A leucine on a loop of the target offered a binder two things at once: a hydrophobic side chain to cover and a backbone to hydrogen-bond with. The target was the Mrr N-terminal domain-containing protein of Sphingobacteriaceae, and its partner a 66-residue minibinder. All structures and effects on binding here were computed, so they are plausible estimates rather than measurements.

Target sequence: MATKEQIKAEIFFSMFKRLHAPVINDIVVVGIVRALLNKKYQYHLDTDEFNTIGDELADAHLFRWNDNGQLALTAEGLAYMTRFK

Starting binder: MSEEEFVRELREMLKFAKANGADRYLLNVIYQMSSEDFDDEDKRELFRFVLRLFRRFVRRLRRRRQ

Predicted starting complex, target first:
């Protein structure tokens, strides 16, 4: 079982585990997040649940939905990540 | 496919993508897949995904040169 906070944490974790430091407009790769949650919590994240969590993150201004329907990092989200570490 | 061959194929994709100007999204997906210890089922799903993105990139690259 994974809590909503754990799912959000894995979304942010996926942004840290990249070749280059995350920047504004970097995109969440849902498949990576889903695999991380399965590995750590044996939890299957479905699309509706991801979209709900994404909406919460967008309401908090940490991410935004781009024109392709992808969850993209904002300036506020990037600043939050530096404290979350 | 052995773990060693899997990582080697991803690294070759990364090398090619870097050399040919792939965007941050593709580079980061390949990199993260090669650096995390996912279970085999997730690795296969992620590899199919990465391969689709990579092949699309290669097709676009070829069109641009024509």
């Amino acid at each position: 079982m994974a809590t909503k906070e754990q799912i959000k944490a894995e979304i942010f974790f996926s942004m840290f585990k990249r070749l280059h430091a995350p920047v504004i407009n970097d995109i969440v790769v849902v498949g990576i997040v889903r695999a991380l949650l399965n590995k750590k919590y044996q939890y299957h994240l479905d699309t509706d649940e991801f979209n709900t969590i994404g909406d919460e993150l967008a309401d908090a201004h940490l991410f935004r939905w781009n024109d392709n329907g992808q969850l993209a990092l904002t300036a506020e989200g990037l600043a939050y990540m530096t404290r979350f570490k | 496919m052995s773990e060693e061959e899997f990582v080697r194929e991803l690294r070759e994709m990364l090398k090619f993508a870097k050399a040919n100007g792939a965007d941050r999204y593709l580079l980061n997906v390949i990199y993260q897949m090669s650096s995390e210890d996912f279970d085999d089922e997730d690795k296969r799903e992620l590899f199919r995904f990465v391969l689709r993105l990579f092949r699309r990139f290669v097709r676009r690259l070829r069109r641009r040169r024509q």

The binder's second helix lay along the target loop bearing that leucine, L19. The binder's following loop and third helix met the target helix that includes G31, I32 and A35. Each design was made from the best so far, the incumbent, and judged against it.

## Design 1: E12K

E12K likely favored complex formation by a wide margin, and it became the incumbent. This position in the binder's first helix had no steady target contact before or after, while binder E36 lost its salt bridge to target K17. The charge reversal may have acted indirectly, but the contacts did not explain the gain.

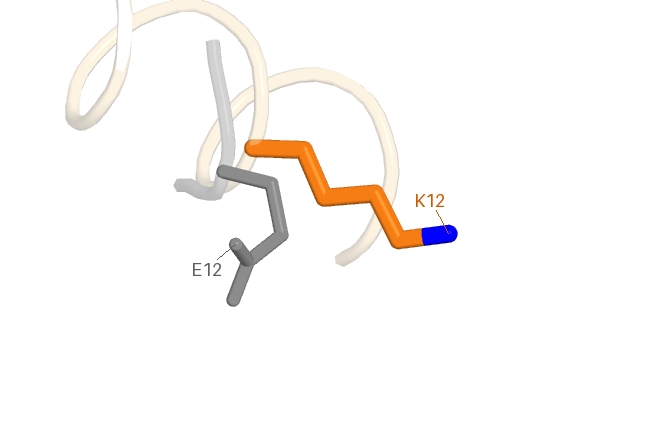
E12K, with the old side chain gray and the new one orange; target residues, blue in close-ups, were too distant to draw. In every panel, a dashed line is a polar contact in that particular model; the text goes by what most predictions agree on, which may be fewer bonds.

## Design 2: K18E/M33T/R60E

Predicted binding after K18E/M33T/R60E was far better than the incumbent's, and all three mutations were carried forward. In the binder's first helix, K18 had rested against target L19, which E18 only grazed. T33 in the second helix gained a faint touch on target I32, and position 60 in the third made no lasting contact. These small changes left the improvement unexplained.

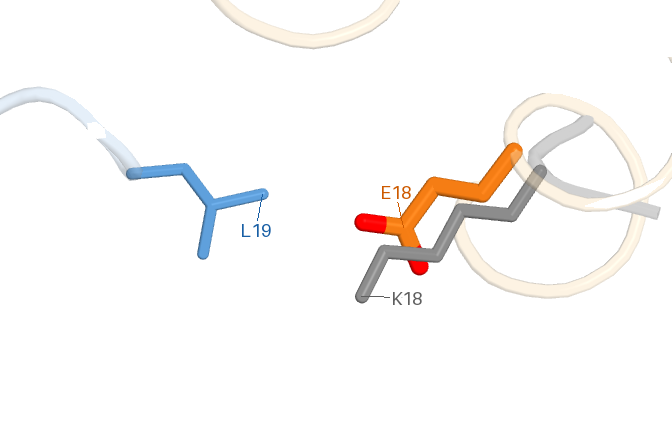
K18E beside target L19.

## Design 3: E18K

Under E18K, computed affinity held steady, and the incumbent kept its glutamate. Either side chain merely brushed target L19. This indifference to charge suggested that the previous gain had come from M33T, R60E or both.

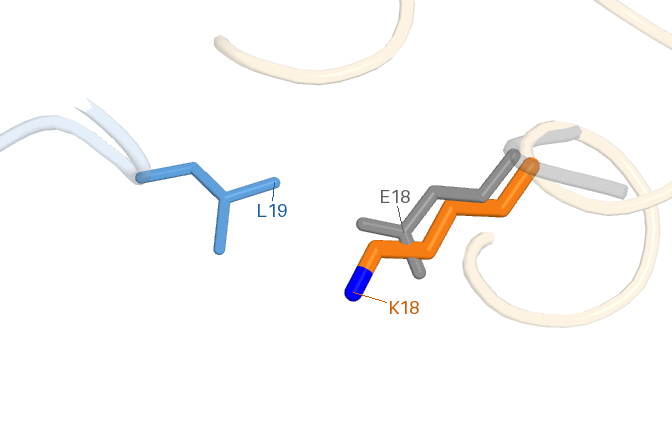
E18K beside target L19.

## Design 4: E18D/N28D/V29R

E18D/N28D/V29R produced far looser predicted binding than the incumbent and was discarded. The binder could no longer be placed reliably. Previously its E18 had grazed target L19, while on its second helix N28 had lain against target R18 and V29 against the target's own V29. Forcing a long, charged arginine into that valine pairing was a plausible cause, although neither aspartate could be cleared.

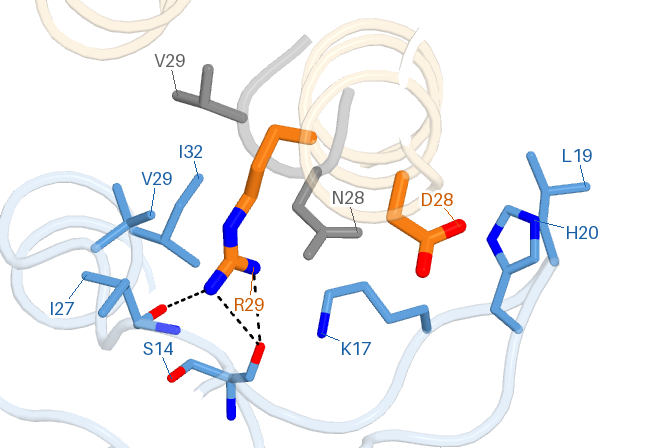
V29R and N28D amid target residues including K17, L19, I27, V29 and I32.

## Design 5: L46I

Put simply, L46I was predicted to make the binder stick far less tightly, and leucine stayed. From the binder's third helix, L46 had nestled against target G31 and I32; with isoleucine, no dependable arrangement emerged. Glycine leaves a helix backbone open to close packing, and moving the side-chain branch nearer the binder's backbone may have spoiled that fit despite preserving hydrophobicity.

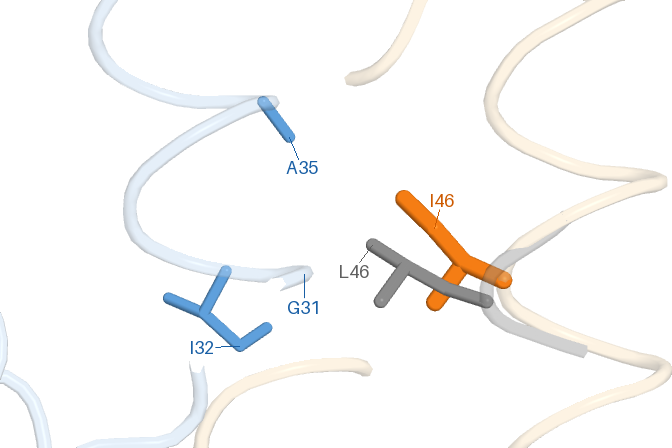
L46I laid onto the earlier pose, with target G31, I32 and A35.

## Design 6: R8E/N28R/Q32M

R8E/N28R/Q32M likely disfavored complex formation and was not kept. At binder position 28, arginine exchanged packing against target R18 for hydrogen bonds to the backbone of target S14 and I27. One turn along, M32 touched target S14, K17 and I32 but forfeited glutamine's hydrogen bonds to R18 and the S14 and K17 backbone. Binder position 8 stayed outside the interface. The new bonds apparently did not offset the costs.

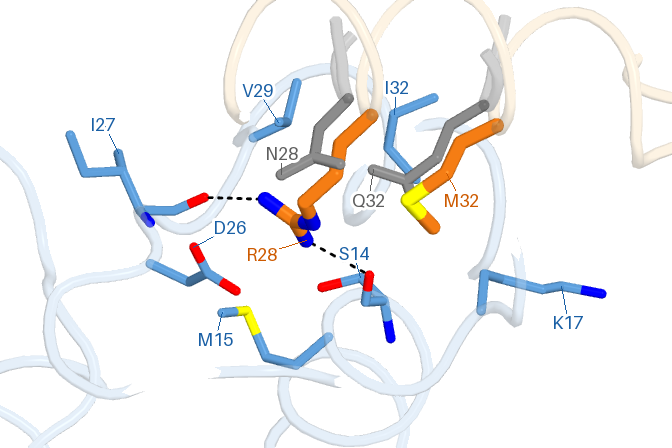
Q32M and N28R with target residues including S14, K17, I27 and I32.

## Design 7: Q32M/T33V/S35T

Modelled binding after Q32M/T33V/S35T was on par with that of the incumbent, which remained. Binder M32 again lacked glutamine's hydrogen bonds but lay against target K17, R18, V29 and I32, so nonpolar packing may have compensated. Binder V33 skimmed target I32 as threonine had, and loop position 35 stayed unengaged. Suspicion for the preceding loss therefore moved toward N28R or R8E.

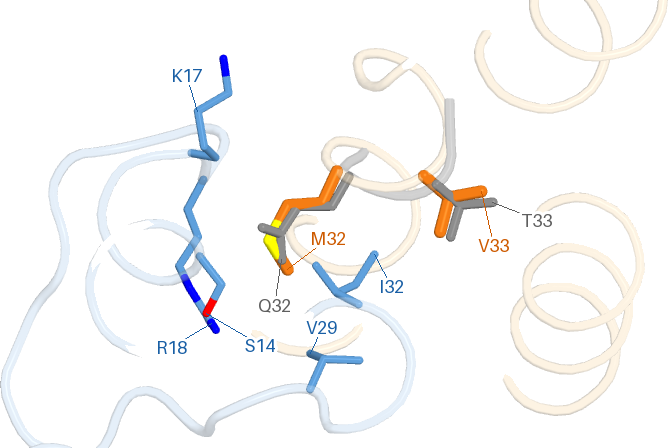
Q32M and T33V with target S14, K17, R18, V29 and I32.

## Design 8: K15R/D39Y/V50A

Under K15R/D39Y/V50A, predicted affinity went up, giving a new incumbent. In the binder's loop, D39 had hydrogen-bonded to target N38. Tyrosine instead packed against target N38 and K39 and reached target Q42 with a hydrogen bond. Elsewhere, binder L14 met target L19 and binder E36 met target F13, while binder Q32 stopped packing against target R18.

Binder positions 15 and 50 had no steady contacts. Tyrosine, with its broad ring and polar tip, was thus the likeliest contributor, though it was not tested alone.

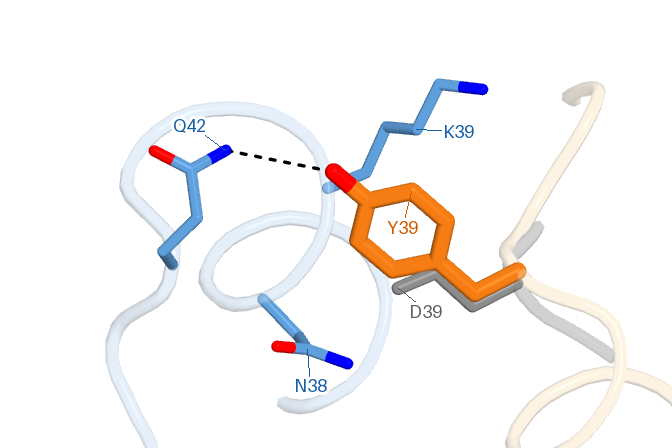
D39Y with target N38, K39 and Q42.

## Design 9: N28L/F38L/L46V

Compared with the incumbent, N28L/F38L/L46V gave much looser computed binding and was dropped. No trustworthy pose remained. Leucine's side chain could not replace the hydrogen bond from binder N28 to the target L19 backbone. Binder F38 had covered target I32, A35 and L36, and binder L46 target G31 and I32, so shrinking both probably left this hydrophobic face poorly covered. The effects could not be separated.

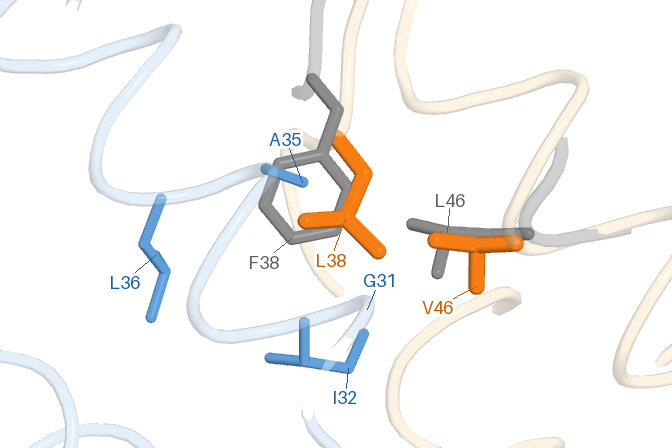
F38L and L46V laid onto the earlier pose, with target G31, I32, A35 and L36.

## Design 10: D42I

D42I was expected to make the binder hold far less tightly, and aspartate was retained. On the binder's third helix, D42 had touched target A35 and hydrogen-bonded to target N38. Isoleucine touched both but could not form the bond. Binder L14 also lost target L19, and binder E36 lost target F13 and L36, suggesting that the polar link had helped seat the wider interface.

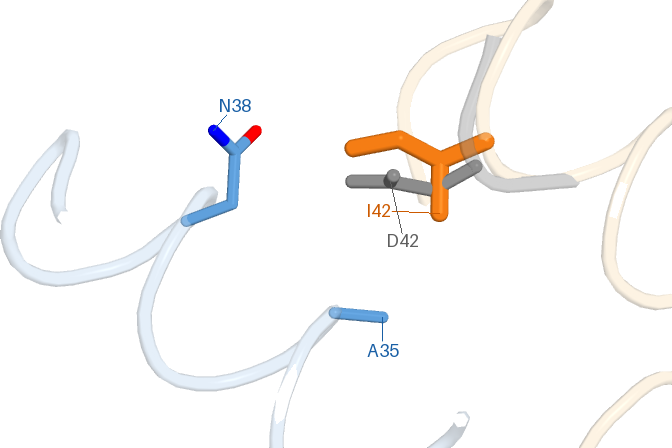
D42I with target A35 and N38.

## Design 11: E18W/L27I/T33V

E18W/L27I/T33V likely hindered complex formation, so the incumbent stood. Binder W18 extended its contact from target L19 to H20, while binder positions 27 and 33 still only grazed target L19 and I32, respectively. Binder Q32 regained its hold on target R18, but binder L14, E36 and D37 lost their respective links to target L19, F13 and K39. The bulky indole may have gained surface at the expense of fit elsewhere.

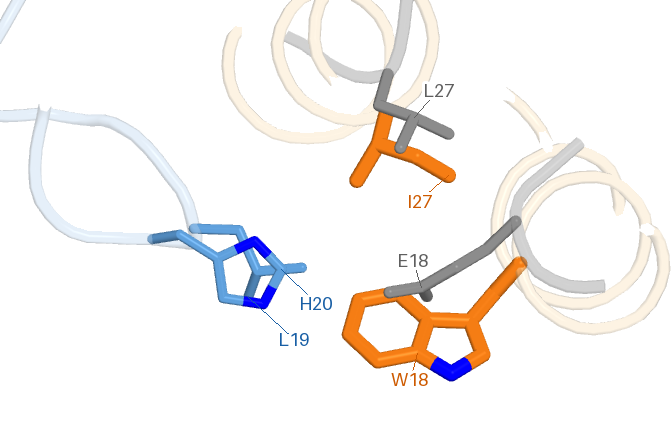
E18W and L27I with target L19 and H20.

## Design 12: E18Q/R24F/D42S

Predicted binding after E18Q/R24F/D42S was far worse than the incumbent's, and the design was set aside with its pose uncertain. Binder R24, on the second helix, had hydrogen-bonded to the target A21 backbone, leaned on target V23 and formed a salt bridge with target D26. Phenylalanine could offer only packing. Binder S42 may also have been too short to reach target N38, whereas E18Q, beside target L19, seemed the mildest change.

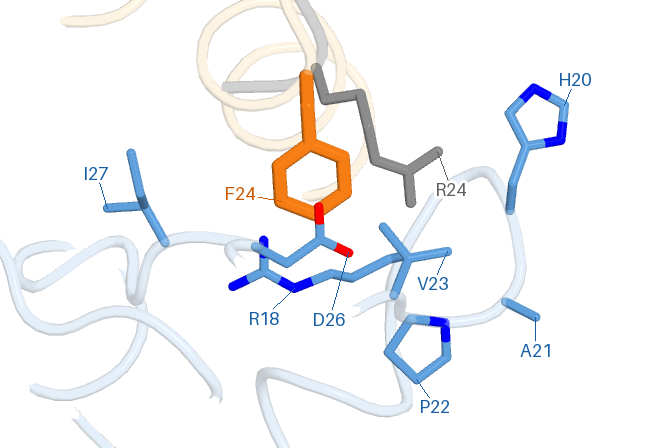
R24F laid onto the earlier pose, with target residues including A21, V23 and D26.

## Design 13: N28S/Y31E/D37E

Under N28S/Y31E/D37E, computed affinity fell sharply, and nothing was adopted. The binder shifted. Its S28 lost the hydrogen bond to the target L19 backbone, and its E37 lacked the earlier backbone hydrogen bond to target K39. Binder Y31 had spread across target K17, R18 and L19, which glutamate scarcely reached. Complementary charge seemed a poor substitute for an aromatic surface, though the blame could have been shared.

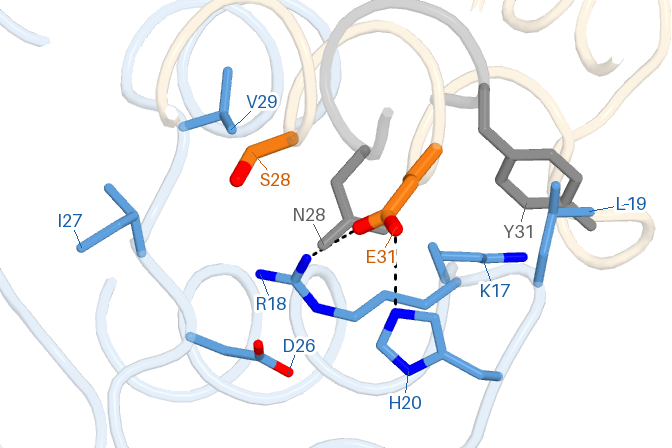
Y31E and N28S with target residues including K17, R18, L19 and V29.

## Design 14: R24Y/D42N/L46F

R24Y/D42N/L46F produced far looser modelled binding than the incumbent and was rejected. No reliable pose was found, so the causes remained conjectural. Tyrosine lacked the positive charge that had paired with target D26, asparagine may have altered the hydrogen bond to target N38, and phenylalanine may have crowded target G31 and I32.

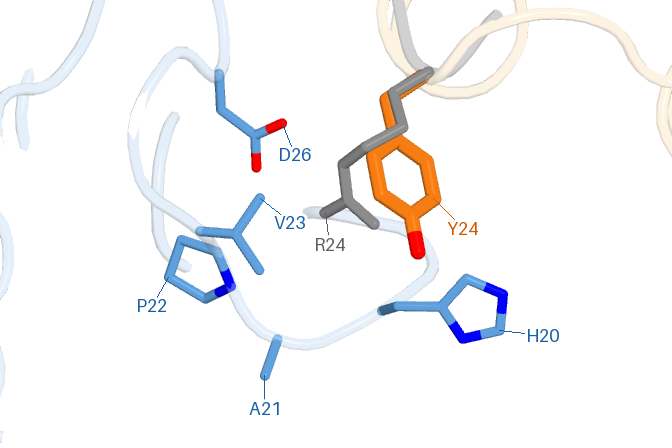
R24Y laid onto the earlier pose, with target H20, A21, P22, V23 and D26.

## Design 15: R24K/Y31W/F38M

In short, R24K/Y31W/F38M was predicted to weaken the binder's grip greatly, and it was not retained. In a shifted pose, binder K24 rested on target H20, giving up arginine's contacts with target A21, V23 and D26. Binder W31 kept target R18 and L19 but lost K17. Binder M38 touched target G31 and I32, leaving A35 and L36. Conserving charge or hydrophobicity apparently did not suffice when shapes changed together.

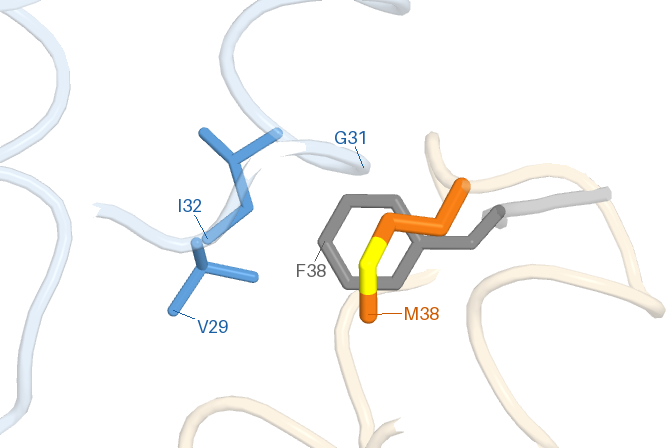
F38M with target V29, G31 and I32, the old binder laid onto the new pose.

## Design 16: N28Y

N28Y likely disfavored complex formation strongly, and asparagine stayed. Binder N28 had fitted against target R18 while hydrogen-bonding to the target L19 backbone; the variant had no credible placement. The ring was probably too bulky and rigid to reproduce that geometry.

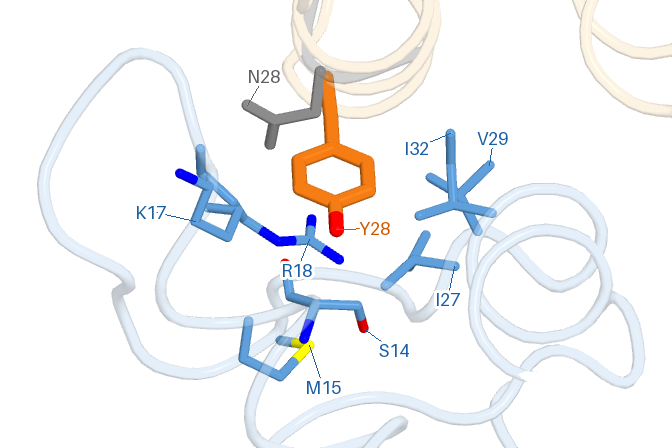
N28Y laid onto the earlier pose, with target residues including S14, K17, R18 and I27.

## The resulting binder

Design 8 was the best overall, with a confidently modelled interface and far better predicted binding than the start. It carried E12K/K15R/K18E/M33T/D39Y/V50A/R60E.

Final binder: MSEEEFVRELRKMLRFAEANGADRYLLNVIYQTSSEDFYDEDKRELFRFALRLFRRFVRELRRRRQ

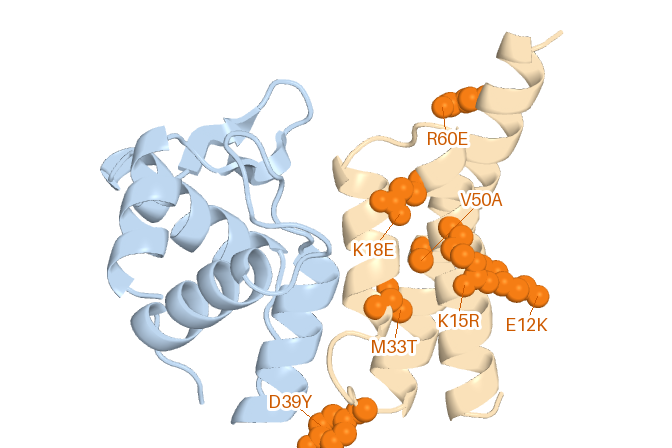
The final complex, with the target pale blue, the binder pale orange and side chains that differ from the start as orange spheres.

Along the target loop, the predictions favored a binder with arginine at 24 to engage target A21 and D26, a compact asparagine at 28 for the target L19 backbone, and tyrosine at 31 across target K17 to L19. Binder Y25 and V29 supplied nonpolar cover around target V29. Against the target helix, they favored binder F38 and L46 for hydrophobic packing, D42 for its hydrogen bond to target N38, and probably Y39. Binder E45, never varied, added a salt bridge to target R34.

Binder position 18 accepted either charge and position 32 appeared to tolerate methionine, while the largest gains came from positions with little or no target contact. The clearest things to avoid, each tested alone, were isoleucine at binder position 42 or 46 and tyrosine at 28. Less directly, the predictions argued against any other replacement tried at those positions, and against disturbing binder R24, V29, Y31 or F38.